A minibinder against a Megamonas methyltransferase

We start with a helical minibinder of 82 residues, lying against protein-L-IsoD(D-D) O-methyltransferase from Megamonas, or possibly one domain of it. Every structure and every change in binding here is computed, and none is measured.

The target reads: MTVITTIRKVTIDLENKAKQIAKDLSIPYVTRNNLGIDKIKQQENVDTVIVVKKDKLVLDLPTGEMFFHPNMAQVRMKRLRCGDIDNMLEAMGGREFLQNKTILDCTLGFASDAIISSYGVGPKGKVIGLEVNPLIALIVKDGLKTYLPTNYDLKSAMDNITVINQDYLSFLKEQADNSFDVIYFDPMFRHALTDSKSLNPLRQLADMRAVSHEALNEAKRVAKYRIVFKENSRSLEFSRLGFTKICGGKYAPIHYGVIDLN

The starting binder reads: MFNFFLFSYLAFLVEDEDKFEKYLKGNPKKYKKALKVMEEFVEHYKNLGMGEELKEAFEKVKKDPTYKNFKKYFKIALKYMT

In silico complex, binder last:
Amino acid sequence: MTVITTIRKVTIDLENKAKQIAKDLSIPYVTRNNLGIDKIKQQENVDTVIVVKKDKLVLDLPTGEMFFHPNMAQVRMKRLRCGDIDNMLEAMGGREFLQNKTILDCTLGFASDAIISSYGVGPKGKVIGLEVNPLIALIVKDGLKTYLPTNYDLKSAMDNITVINQDYLSFLKEQADNSFDVIYFDPMFRHALTDSKSLNPLRQLADMRAVSHEALNEAKRVAKYRIVFKENSRSLEFSRLGFTKICGGKYAPIHYGVIDLN
Amino acid sequence: MFNFFLFSYLAFLVEDEDKFEKYLKGNPKKYKKALKVMEEFVEHYKNLGMGEELKEAFEKVKKDPTYKNFKKYFKIALKYMT
């Protein structure tokens, strides 16, 4: 259970934004009243608080703060501008192929991959990002819109992403055959990689579901050209899901599984 | 869920020594959570049989928590984030 509040030095604009989000999510708005966040958690009997700040939304979680920042995407964009190759974009078919294409990112998360996908397809392409966690979807959707970008390419890429708070299996079942050019999964840190009981509380805060064979079969129907699957290079998920084309350096910690459909 | 938002934020904040030091010194809870998320990242790759250099860099941070050692840890960690 979650409540929403503002910073201590509240303005009418921040309060109105917080009240609107509270209404949209059907959660309580709590007046800050100069209280610390831990005190609000105690008084409201919650472990999670959304804090509306001037330039971002912050989730105050037991594990620390979560808020949107495009830092990894910015680094990857600089490398691309310098002529370097981005391994995810290459797995998707390369930048020439991707021009004006439509990408479905089934695991939006903090949107670093989605921003690079959006940069790869260009302004006439499309990126839809799916996020099952409504709080993550909220902070990323807001962040993509309100973050003050350092350059036009970043601004253009962030503006061209559509965020949908929905489970990807449910979404895929609603889509026509061959309706997306590329479908992308990055389930890293989102499913059980171990069965350690010491990690169970952390798993409750994350979507711990592995990509199912049902979801992969729906993705095969919906994708026109490729399915791309990002995982740790030693993951057993590639073999479990039947990815035989694996891209990435021999000693790289991350690999991309590819299924060609054309 | 591993707090990848916090981890990623720290990985790029470390590029500015003054901002990184201010962040860590500004709140003991933030310092503790920073070390915890760094440890969780090491443990994730350890469980996969990976990340020996990452583990070594984290051990140096624990023994000698200087800016130089934090920066070295995150420079190695970025290899695992792309």

The binder's first helix sets F4 against target F110 and F189, F5 among hydrophobic residues including M66, F67 and I136, and F12 against N71, M72 and V75. Its third helix meets target F189 and N232, and the following loop reaches R234. Near its tail, Y80 rests on target P253 and M81 on M72. Each variant is built on the best design so far, which we call the template.

If the binder takes on F4I/F5Y, its engagement with the target will likely be impaired. I4 trades target F110 and F189 for A192, while Y5 keeps only F110 from its hydrophobic surroundings. The binder settles differently, and its N3 loses a hydrogen bond to the backbone of target E65. Either swap could be responsible.

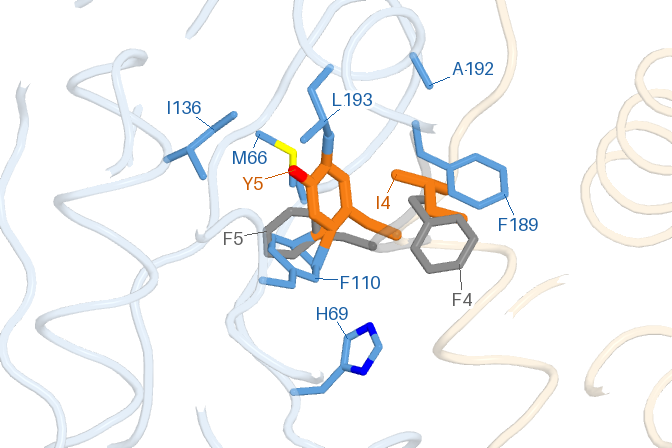
F4I/F5Y, with old side chains in gray, new ones in orange and target residues, including M66, F110 and F189, in blue. Throughout, dashed lines are the polar contacts of just the one model drawn; the text goes by what most predictions agree on, which may be fewer bonds.

Swapped into the template, F4Y/F5N is predicted to boost binding. Y4 keeps a ring against target F110, and the smaller, polar N5 lies against F67. The binder repositions, bringing its S8 to target M72 and its F12 to Q74. Much hydrophobic contact is given up, so the benefit may lie in how the helix sits. We carry both swaps forward.

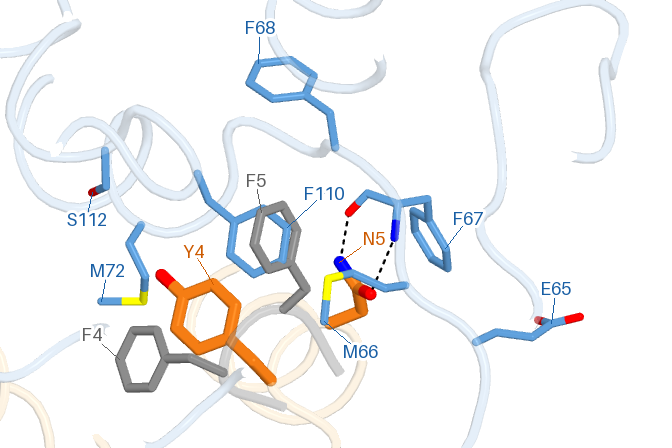
F4Y/F5N near target M66, F67 and F110.

With N5S/A11G, binding is expected to stay level with the template. S5 hydrogen-bonds to the backbone of target F67 and touches M66 and F110, while position 11 remains marginal, brushing M72. A different small polar residue seems acceptable at 5, but we keep the template.

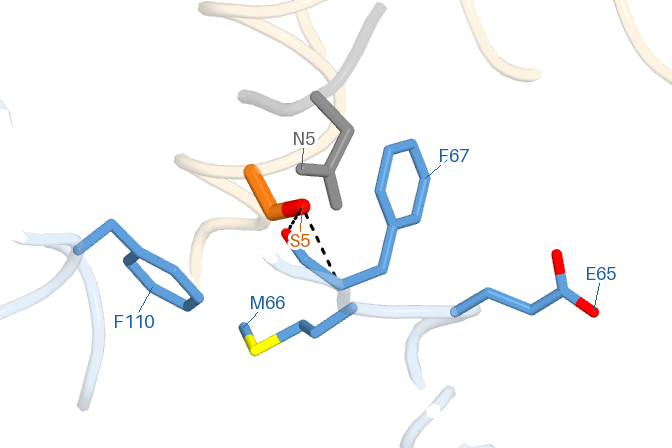
N5S beside target E65, M66, F67 and F110.

If the binder takes on Y9K/Y80V, engagement will likely be preserved. Lysine at 9 only grazes target N71, as tyrosine did, and valine at 80 still rests on P253. Neither ring appears essential, and the template stands.

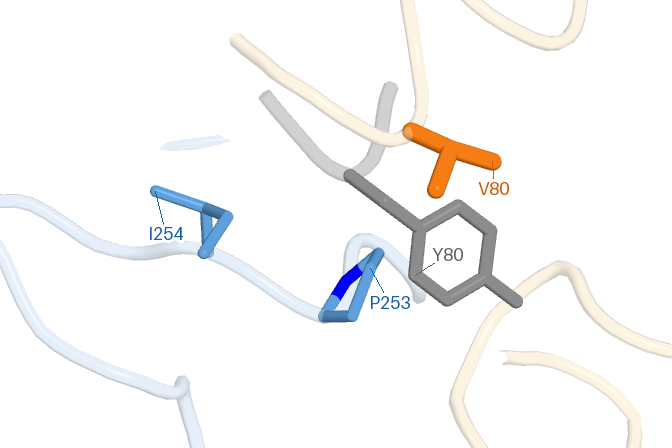
Y80V beside target P253 and I254.

The S8Y/G49T pair is predicted to impair binding. Binder S8 hydrogen-bonded to target N71; tyrosine loses that bond and lies against H69 and M72. T49 still bonds to R234, but neighboring binder M50 loses contact with that arginine. The cost could come from the lost serine bond or from a branched residue in the loop.

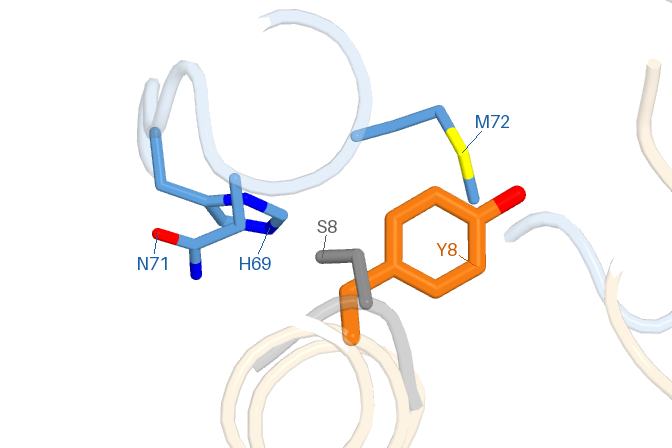
S8Y beside target H69, N71 and M72.

With M1S, binding is expected to increase. Methionine lay against target T63 and M66, whereas serine finds no lasting partner, so the contacts do not explain the gain. Perhaps a long hydrophobic chain is a poor fit at this end. S1 joins the template.

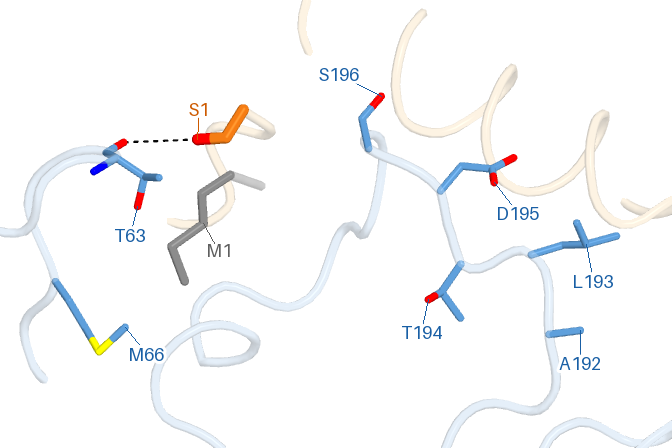
M1S near target T63, M66 and the stretch from A192 to S196.

If the binder takes on F12H, its engagement will likely be unchanged. Histidine keeps phenylalanine's contacts with target N71 and Q74 and adds V75, which binder E15 stops touching. A more polar ring appears tolerated beside these amides, without any advantage, so F12 stays.

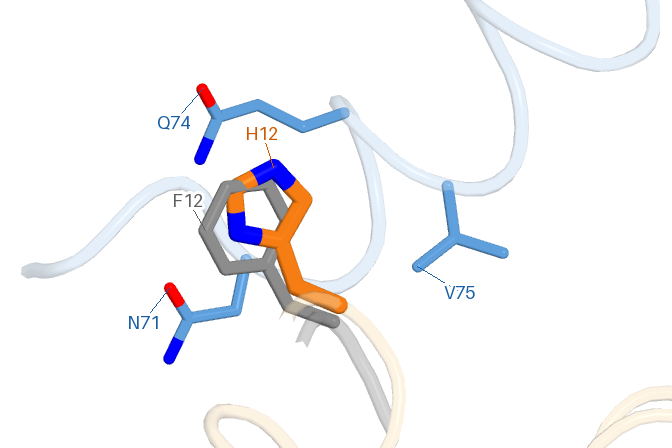
F12H beside target N71, Q74 and V75.

Swapped into the template, K79D does not alter predicted binding. Lysine leaned on target P253, and aspartate only skims P253 and I254. Reversing the charge seems to matter little, which fits a side chain with no salt bridge to the target. We keep K79.

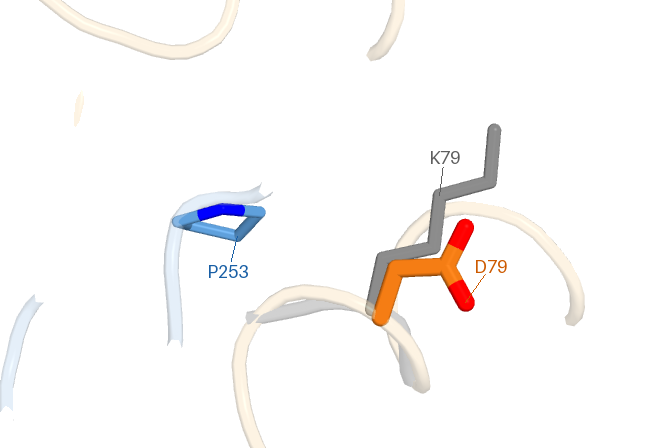
K79D beside target P253.

With F2I, binding is expected to decrease. In the template, binder F2 lies against target L199; isoleucine loses that contact and merely brushes E65. Binder Y4 also comes away from target P201. This lone swap suggests that the larger, flat ring helps seat the start of the helix.

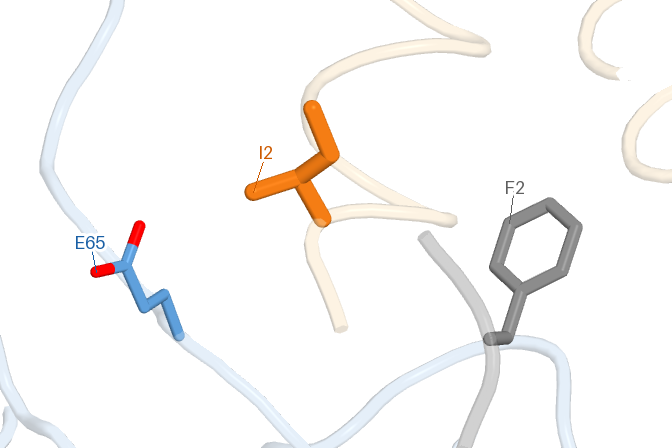
F2I near target E65, with the old binder laid onto the new pose.

If the binder takes on S1E/E40L, engagement will likely be weakened. Glutamate at 1 makes only glancing contact with target T63, A192 and L193, and position 40 has no stable partner before or after. The binder moves, its F2 exchanging target L199 for F189 and its Y4 leaving H69 and P201. We cannot tell which swap drives this.

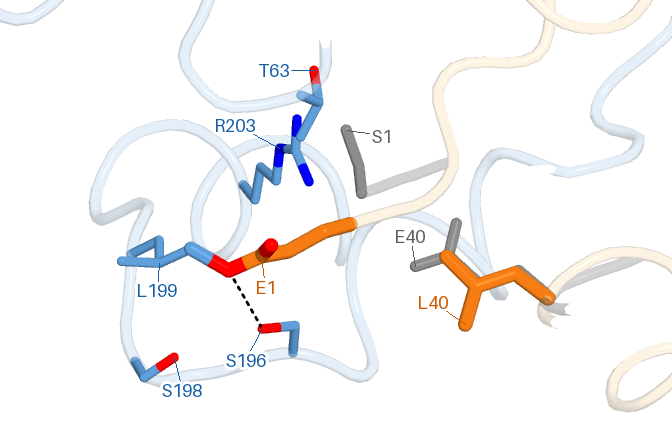
S1E/E40L, with target residues including T63, L199 and R203, and the old binder laid onto the new pose.

The F12N/Y45W pair is predicted to strengthen binding. Where phenylalanine simply lay against target N71 and Q74, N12 hydrogen-bonds to both, amide to amide, and also touches V75. Y45 hardly reached target L199, but the larger W45 settles against M188, N232 and I254. Binder N5 also trades its bond to target H69 for one to the F67 backbone, while S8 loses its bond to N71. Both swaps make chemical sense, so neither gets sole credit, and both enter the template.

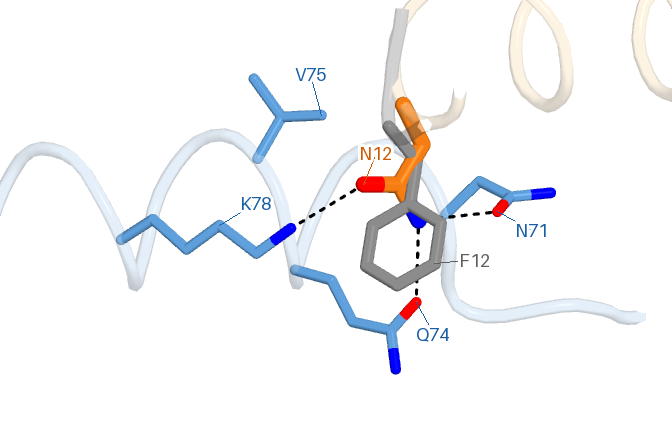
F12N beside target N71, Q74, V75 and K78.

With N5Y/Y80I, binding is expected to fall sharply. Y5 lies against target F67 and H69 but forfeits the backbone hydrogen bond. Binder Y4 loses target F110, and N12 loses its bond to N71. I80 still rests on P253, as valine did earlier. Suspicion therefore falls on Y5, which may disturb the helix, though the swap is never tested alone.

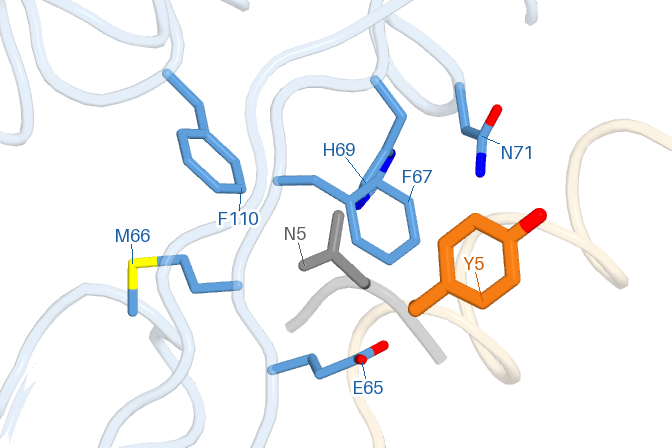
N5Y among target residues including F67, H69, N71 and F110.

If the binder takes on S1Q/Y9E, engagement will likely be preserved. Serine in this template touches target T63, while glutamine only brushes T63, A192 and D195. Position 9 still just grazes N71, and has now accepted either charge. The template stays as it is.

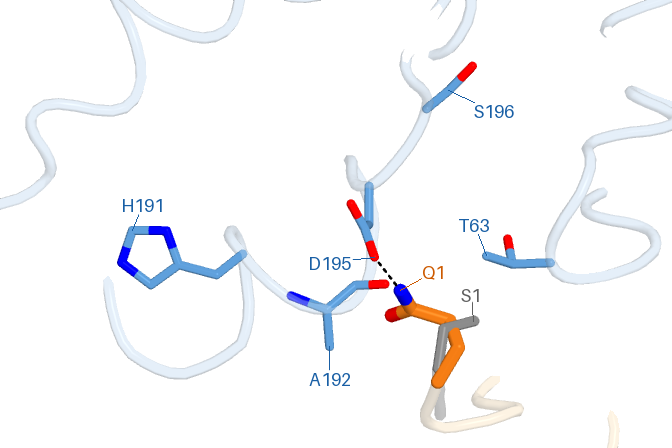
S1Q near target T63, A192 and D195.

Swapped into the template, S1G/F7L is predicted to impair binding severely. G1 leaves target T63 and drifts near D113 and D186. L7 reaches target L199, although F7 had no regular partner. The whole binder shifts, and its L78 trades target R79 for M72. Glycine may loosen the terminus, or F7 may support the binder's own fold; the contacts do not decide it.

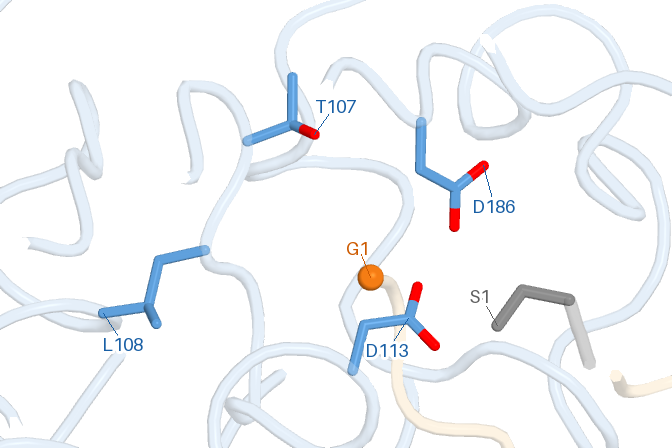
S1G near target T107, L108, D113 and D186, with the old binder laid onto the new pose.

With S1H/G49Q, binding is expected to stay level. Histidine touches target T63 as serine did, and Q49 keeps the backbone hydrogen bond to R234. That bond needs no particular side chain, so glycine seems dispensable here. Neither swap is kept.

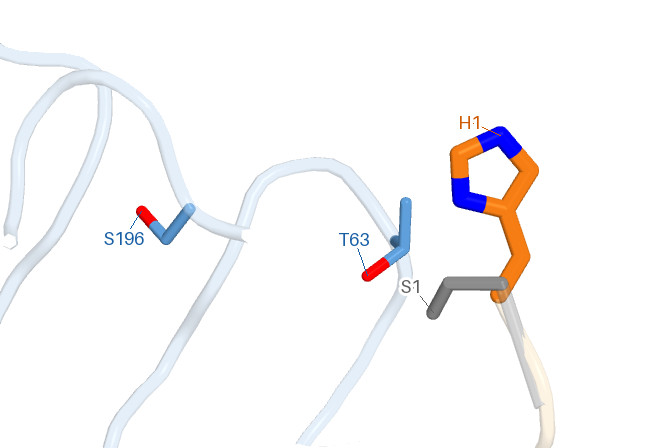
S1H near target T63 and S196.

The best design overall thus carries M1S/F4Y/F5N/F12N/Y45W. It is predicted to bind far better than the start, with a confidently modelled interface.

Its sequence reads: SFNYNLFSYLANLVEDEDKFEKYLKGNPKKYKKALKVMEEFVEHWKNLGMGEELKEAFEKVKKDPTYKNFKKYFKIALKYMT

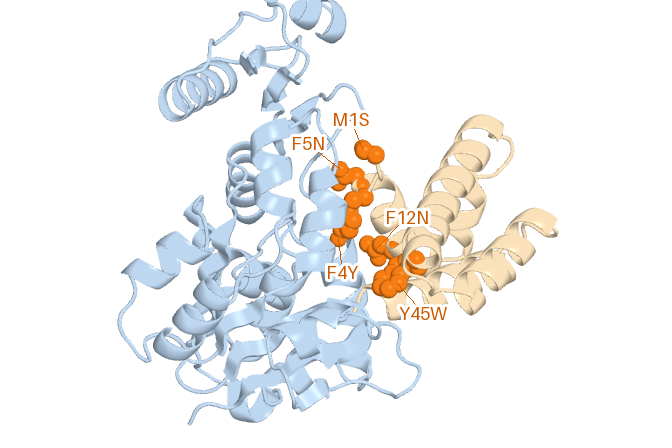
The final complex, with the target in pale blue, the binder in pale orange and side chains that differ from the start as orange spheres.

So what does this target want? Along the binder's first helix, the predictions favor an aromatic ring at 4 against target F110 and F189, and a small polar residue at 5 that can bond to the F67 backbone. They favor keeping serine at 8 beside target M72, and an amide at 12 to pair with N71 and Q74, that last choice tested together with tryptophan at 45 against M188, N232 and I254.

The rest of the modelled interface rests on the backbone of binder 49 and the side chain of M50 at target R234, and on the tail: L78 against target V75 and R79, Y80 against P253, M81 against M72, and backbone bonds from 81 and 82 to target K230 and Y256. Binder positions 9 and 79 appear permissive, and position 1 does better with serine than methionine, while accepting glutamine or histidine.

The predictions argue against isoleucine at binder position 2, and against tyrosine at 5, which appears only in weaker variants. They also disfavor S8Y/G49T, S1E/E40L and especially S1G/F7L, each known only as a pair.